# A nanobody against an Azospirillum carrier domain

The starting design is a nanobody that sits against a largely helical face of its target, a carrier domain-containing protein from an unclassified Azospirillum.

Target sequence: MIVTQLVATVLKVEPSSVTSETSMKTTPEWDSLRHMELILAIEDRFGLILDGDEIACMTTVGSIHDVLRLKGVMQ

Starting nanobody: QVQLVESGGGSVQAGGSLRLSCAASGVLSSISATGWFRQAPGKQREFVAAIFSKSGVTYYADSVKGRFTITRDNAKNTMYLQMDSLKPEDTAVYYCNARARVSPTSRVEYWGQGTQVTVSS

Computed backbone of the complex, before any changes:
């Protein structure tokens, strides 16, 4: 999954450790800087410009998928 | 090319305040985010704060949250870092950083030269 790969790359963790329930609150590697970098990586990968409300929701792998589905760039 | 020029650094007593400015010059195609990093002698460069250009979403390192405030003036292509309640551990060279899109899928970073902030006890 592309989102899982992006998250693992930005957080510098093993891809196998990333699940849909991986969250900023429970993942020490997912700090403020890495969240910013992850948002930028997602914008690059999908050709998007995310707004503040969308960014605020994107704190788990699952919620990232949900936002991307709503924007029509993912099933 | 893009140049980033920091200003506002200096020496203050603990508990004091400084405001850093970062002015961008040259040709900017698409800046996505601007921010500040700092490096104390013998330490790794660390993230301080950042702001997204369009959404205005801000990010802060835990060590500065509640004391530092990042803002942007889009008309002047200038970003500011208000630093209040300064502590000796805030002593460092502060670097402005900008991340700009050069294509739909790639981005480059620009760095300023750094400005010294010294907080004496």
């Amino acid at each position: 999954m592309i989102v899982t790969q992006l998250v693992a790359t930005v957080l510098k963790v093993e891809p196998s450790s990333v699940t849909s329930e991986t969250s900023m609150k429970t993942t020490p590697e997912w700090d403020s800087l890495r969240h910013m970098e992850l948002i930028l990586a997602i914008e690059d990968r999908f050709g998007l410009i995310l707004d503040g409300d969308e960014i605020a929701c994107m704190t788990t792998v699952g919620s990232i998928h949900d936002v991307l589905r709503l924007k029509g760039v993912m099933q | 090319q893009v140049q980033l020029v920091e200003s506002g650094g200096g020496s203050v007593q603990a508990g004091g305040s400084l405001r850093l400015s970062c002015a961008a010059s040259g040709v900017l195609s698409s800046i996505s985010a601007t921010g500040w990093f700092r490096q104390a002698p013998g330490k790794q460069r660390e993230f301080v704060a950042a702001i997204f250009s369009k959404s205005g979403v801000t990010y802060y390192a835990d060590s500065v949250k509640g004391r530092f405030t990042i803002t942007r003036d889009n008309a002047k292509n200038t970003m500011y870092l208000q630093m209040d309640s300064l502590k000796p551990e805030d002593t460092a060279v502060y670097y402005c950083n900008a991340r700009a899109r050069v294509s739909p899928t790639s981005r480059v970073e620009y760095w300023g030269q750094g400005t010294q902030v010294t907080v004496s006890s």

Numbering runs sequentially along each chain and follows no antibody scheme. The binder's Phe52, in CDR2, covers a hydrophobic patch formed by target Met36, Ile39, Leu40 and Ile55, while framework residues Phe37 and Phe47 rest on target Leu33. From CDR3, Arg99 forms a salt bridge with target Glu37, and Arg101 and Arg107 pair with target Asp44.

All structures here are predicted, and each verdict on binding is computed from them rather than measured. Each mutant is built on, and compared with, the best design so far, called the current lead.

## The CDR2 edge and the central helix

Glycine in place of binder Val57 is predicted to be strongly deleterious. Valine lies against target Ile55, whereas the mutant cannot be placed reliably on the target. Losing a nonpolar side chain and loosening the backbone may both contribute.

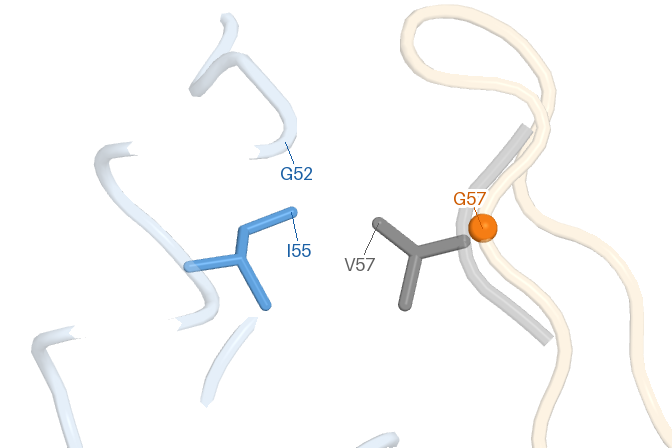
Glycine (new, orange) in place of Val57 (old, gray), overlaid on the earlier pose, with target Gly52 and Ile55 in blue. Dashes in these pictures mark polar contacts in a single prediction; the text counts only contacts that most of the models share.

Phenylalanine in place of binder Arg99 is expected to enhance affinity. Arginine touches target Met36 and pairs with Glu37; the ring gives up that salt bridge but spreads across target Leu33, Met36, Glu37 and Leu40. Burying this mostly nonpolar surface probably outweighs the lost charge pair. The mutant becomes the current lead.

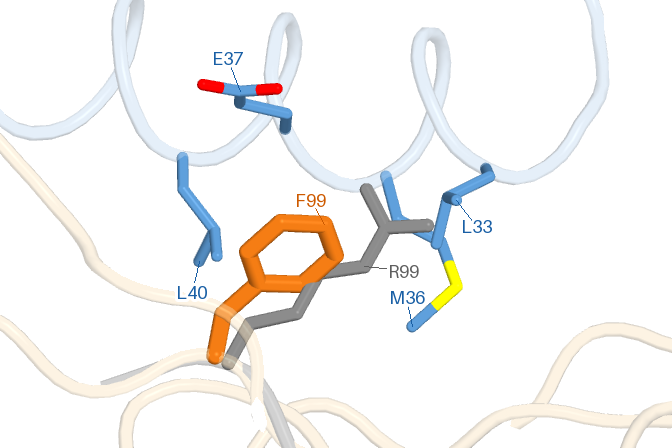
Phenylalanine in place of Arg99, the old binder overlaid on the new pose, with target Leu33, Met36, Glu37 and Leu40.

With isoleucine in place of the binder's new Phe99, the predicted effect is deleterious. Isoleucine reaches the same target residues, so the contacts alone do not explain the result. A flat ring may fit the helix more closely than a smaller, branched chain.

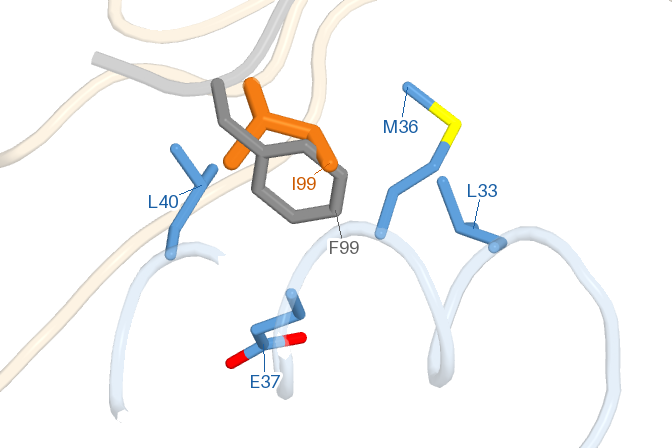
Isoleucine in place of Phe99, with target Leu33, Met36, Glu37 and Leu40.

Tryptophan in place of binder Ser55, together with asparagine in place of Arg101, is expected to reduce affinity. Tryptophan leans on target Ile49, which serine only grazes, but the short, uncharged asparagine loses the salt bridge to target Asp44. That loss may outweigh the added packing, though neither substitution is tested alone.

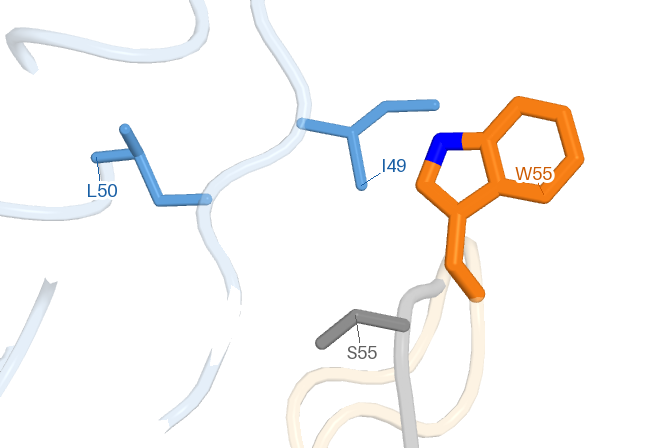
Tryptophan in place of Ser55, beside target Ile49 and Leu50.

A mutant with tyrosine in place of Phe52 and arginine in place of Phe99 is predicted to be strongly deleterious. In the lead, both rings cover hydrophobic target surface, including Leu40. The mutant has no dependable binding pose. Added polarity is a plausible cause, but tyrosine's share is unknown.

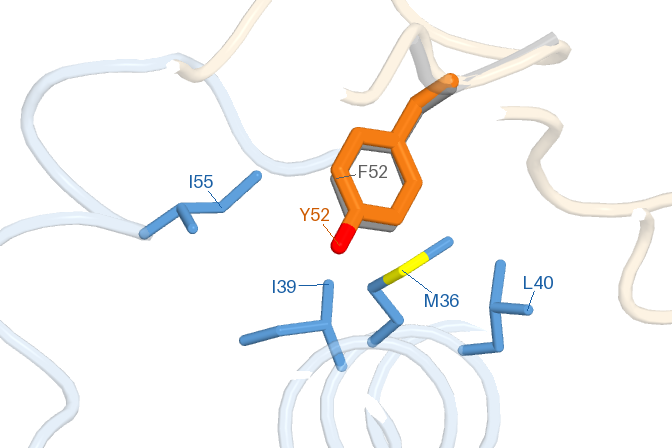
Tyrosine in place of Phe52, overlaid on the earlier pose, with target Met36, Ile39, Leu40 and Ile55.

## The base of CDR3 and the end of CDR2

Aspartate in place of binder Glu109 is expected to reduce affinity sharply. Glutamate forms a salt bridge with target Arg34, despite lying near the like charge of target Glu37. Aspartate, one methylene shorter, holds no steady contact; the pose shifts, and binder Phe99 leaves target Leu33. Reach appears to matter as well as charge.

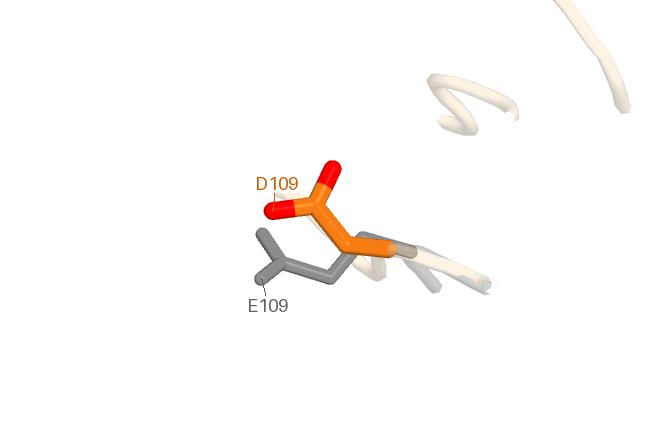
Aspartate in place of Glu109, the old binder overlaid on the new pose, with no target residue close enough to draw.

Leucine in place of binder Tyr59, combined with aspartate in place of Glu109, is predicted to be strongly deleterious. Tyrosine now only brushes target His35, and leucine finds target Ile55, but the bridge to target Arg34 is again missing. Given its effect alone, aspartate could account for the result.

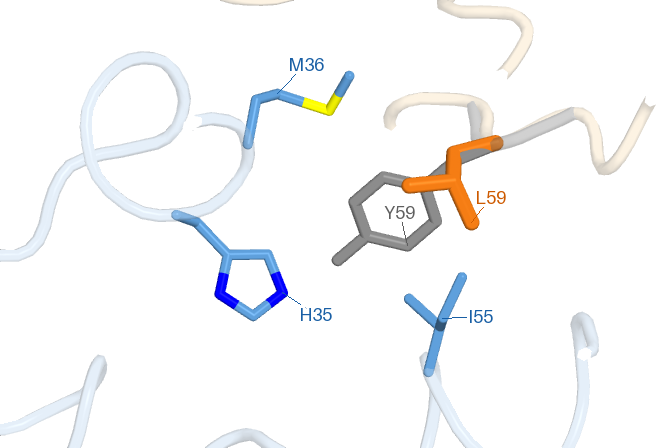
Leucine in place of Tyr59, with target His35, Met36 and Ile55.

For serine in place of binder Tyr59 and tyrosine in place of Asn97, the expectation is reduced affinity. Tyr97 presses on target Leu33 and Met36, which asparagine scarcely reaches, while Ser59 makes no lasting contact. Binder Phe37 loses target Met36, so the new packing may come at the expense of existing packing.

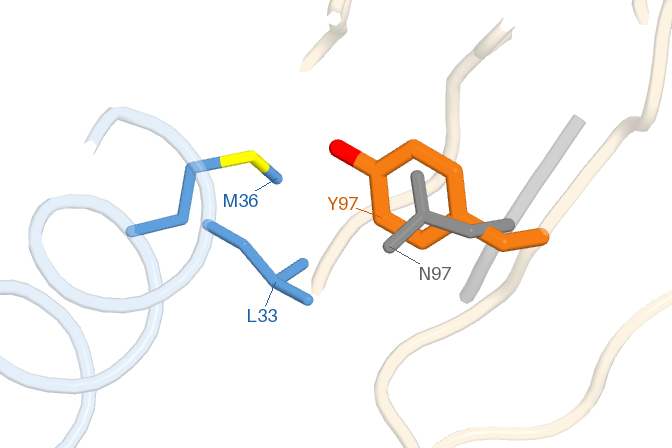
Tyrosine in place of Asn97, with target Leu33 and Met36.

## Around positions 99 and 57

Arginine in place of binder Phe99 and aspartate in place of Ala100 are together predicted to be highly deleterious. Neither new side chain engages the target steadily. The pose shifts, and the binder's Ser32 and Ala33 lose target Leu40. Removing the ring probably contributes, although the two effects are not separated.

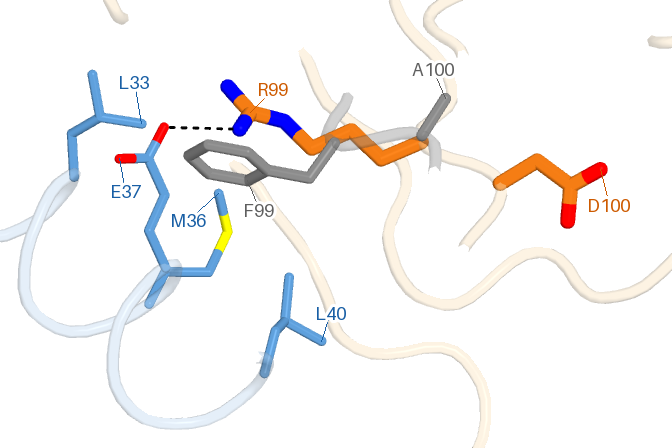
Arginine and aspartate in place of Phe99 and Ala100, with target Leu33, Met36, Glu37 and Leu40.

Isoleucine in place of binder Val57 is expected to reduce affinity. In the current lead, valine sits against target Asp51 and Gly52; isoleucine keeps only Asp51. Even one extra carbon seems to fit less well where this target loop enters a helix.

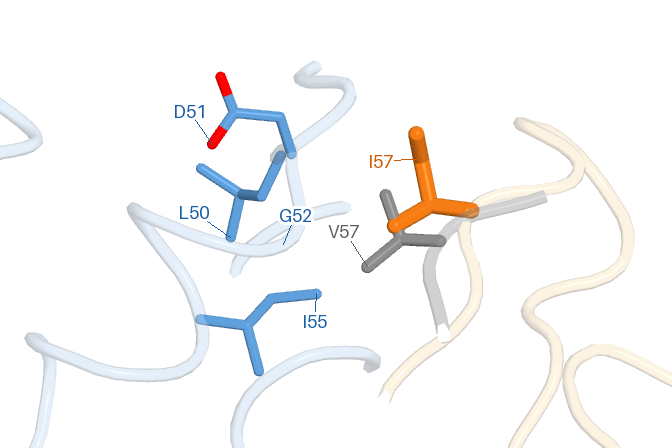
Isoleucine in place of Val57, with target Leu50, Asp51, Gly52 and Ile55.

Pairing arginine in place of binder Phe99 with aspartate in place of Glu109 is predicted to be deleterious. Arginine regains its bridge to target Glu37 but leaves Leu33 and Leu40, and aspartate misses target Arg34. The penalty is milder than for aspartate alone, suggesting that these effects do not simply add.

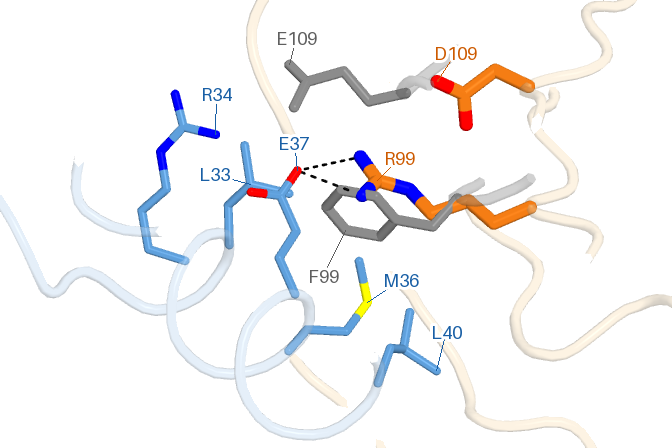
Arginine and aspartate in place of Phe99 and Glu109, with target Leu33, Arg34, Met36, Glu37 and Leu40.

With tyrosine in place of binder Phe99, affinity is expected to fall. The ring keeps target Met36 and Leu40 but loses Leu33 and Glu37. A hydroxyl is costly to bury without a hydrogen-bond partner and may make the ring settle differently.

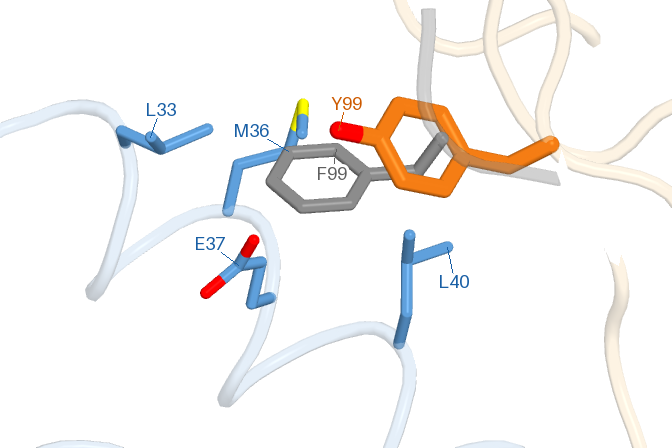
Tyrosine in place of Phe99, with target Leu33, Met36, Glu37 and Leu40.

## Along the target helix from Met36 to Asp44

Glycine in place of binder Asn97, with tyrosine in place of Arg107, is predicted to be strongly deleterious. Arginine lies along target Leu40 and Ala41 and pairs with Asp44; tyrosine touches target Glu37 and Leu40 but cannot replace the charge pair. Glycine gives up faint contacts with target Leu33 and Met36 and may loosen CDR3. Either substitution could contribute.

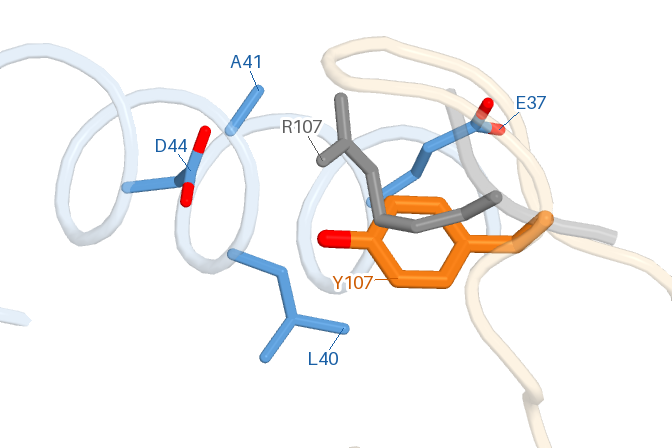
Tyrosine in place of Arg107, with target Glu37, Leu40, Ala41 and Asp44.

Leucine in place of binder Ala50 is expected to reduce affinity greatly. Alanine's methyl group already meets target Met36, and no trustworthy pose emerges with leucine. The likely explanation is a lack of room.

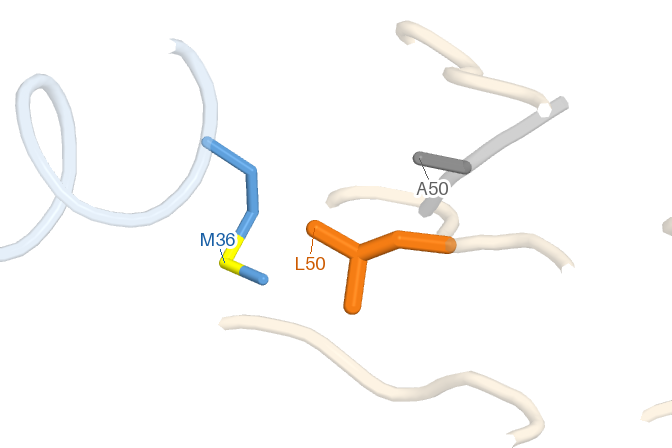
Leucine in place of Ala50, beside target Met36.

Lysine in place of binder Arg107 is predicted to be deleterious. It keeps both the bridge to target Asp44 and the contact with Leu40, but loses Ala41. Arginine's broad guanidinium group apparently supplies packing as well as charge.

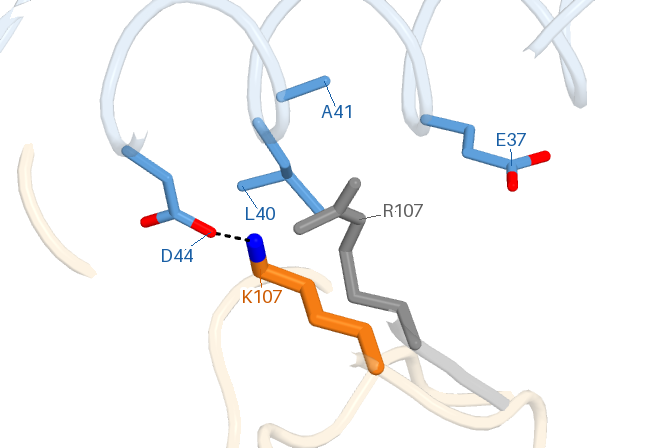
Lysine in place of Arg107, with target Glu37, Leu40, Ala41 and Asp44.

## CDR2 against target Asp51 and Ile55

Aspartate in place of binder Val57 brings a large predicted reduction in affinity. It gains a hydrogen bond to the backbone of target Gly52, but sets a negative charge beside target Asp51, where valine is uncharged. Repulsion probably outweighs the new bond.

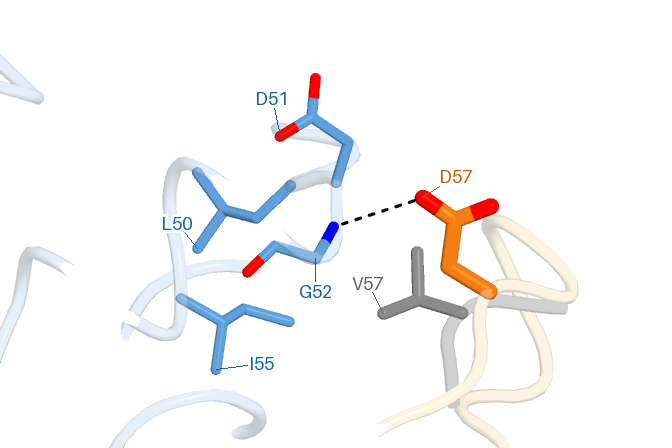
Aspartate in place of Val57, with target Leu50, Asp51, Gly52 and Ile55.

Alanine in place of binder Thr34, together with glutamine in place of Tyr59, is predicted to be beneficial. Position 34 only skims target Met36 before and after, whereas glutamine trades tyrosine's marginal touch on target His35 for packing against Ile55. Binder Val57 also gains target Ile55, and binder Glu109 gains target Leu33. Closer packing may explain the gain, but neither substitution can be credited alone. Both pass into the current lead.

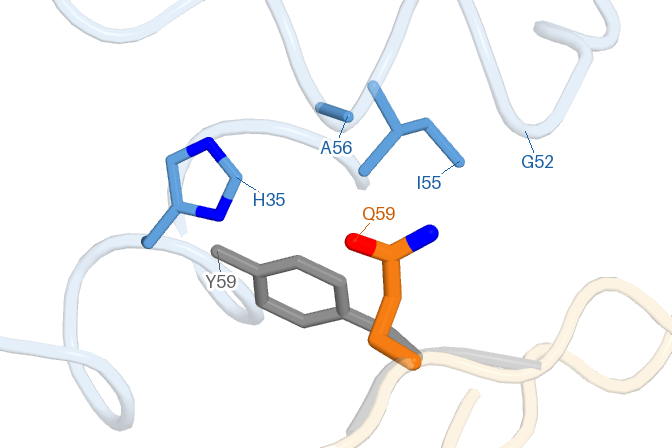
Glutamine in place of Tyr59, with target His35, Gly52, Ile55 and Ala56.

Leucine in place of binder Phe52 and lysine in place of Arg101 are jointly expected to reduce affinity sharply. Lysine preserves the bridge to target Asp44. Leucine, however, loses target Met36 and only grazes Ile39, Leu40 and Ile55. The contacts point toward the missing ring, although no mutant isolates it.

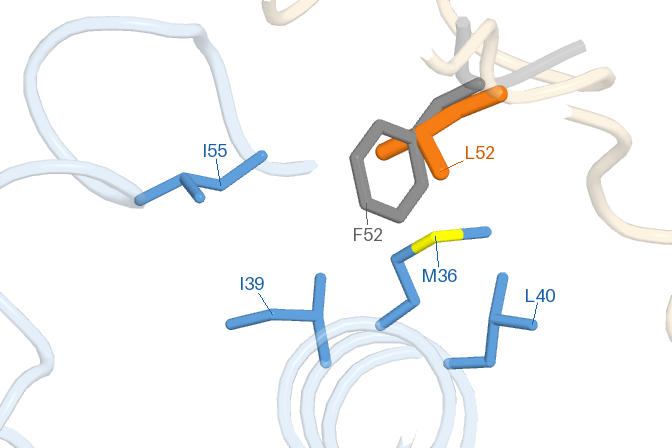
Leucine in place of Phe52, with target Met36, Ile39, Leu40 and Ile55.

## The whole interface

The best design overall carries alanine in place of Thr34, glutamine in place of Tyr59 and phenylalanine in place of Arg99. Its interface is modelled with confidence, and its predicted binding is far better than that of the starting design.

Final nanobody: QVQLVESGGGSVQAGGSLRLSCAASGVLSSISAAGWFRQAPGKQREFVAAIFSKSGVTQYADSVKGRFTITRDNAKNTMYLQMDSLKPEDTAVYYCNAFARVSPTSRVEYWGQGTQVTVSS

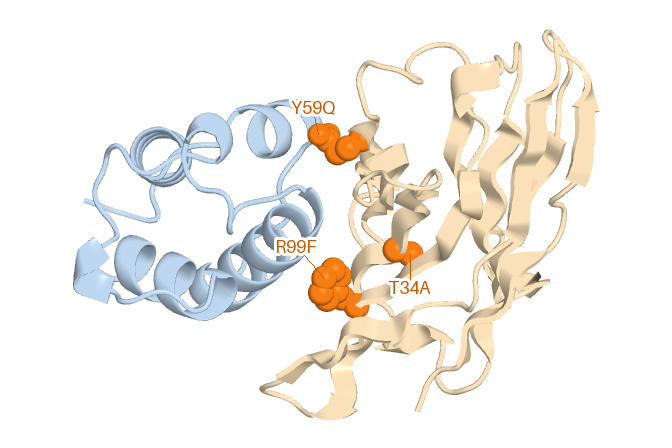
The final complex, with the target pale blue, the binder pale orange and side chains that differ from the start as orange spheres.

The predictions favor a binder that covers the target's hydrophobic center with phenylalanines: Phe52 over target Met36, Ile39, Leu40 and Ile55, and Phe99 along the helix from target Leu33 to Leu40. Framework aromatics Phe37 and Trp111 add cover for target Leu33. Around this center, long charged side chains are preferred, with binder Arg101 and Arg107 reaching target Asp44, and binder Glu109 reaching target Arg34. In CDR2, the models favor a small alanine at 50, a compact valine at 57, and glutamine at 59 when accompanied by Ala34 in CDR1.

The same predictions argue against bulk at binder position 50, a shorter acid at 109, and either glycine or a negative charge at 57. Even conservative exchanges, such as tyrosine at 99, isoleucine at 57 or lysine at 107, are expected to reduce affinity, so side-chain shape and length appear to matter alongside chemical class.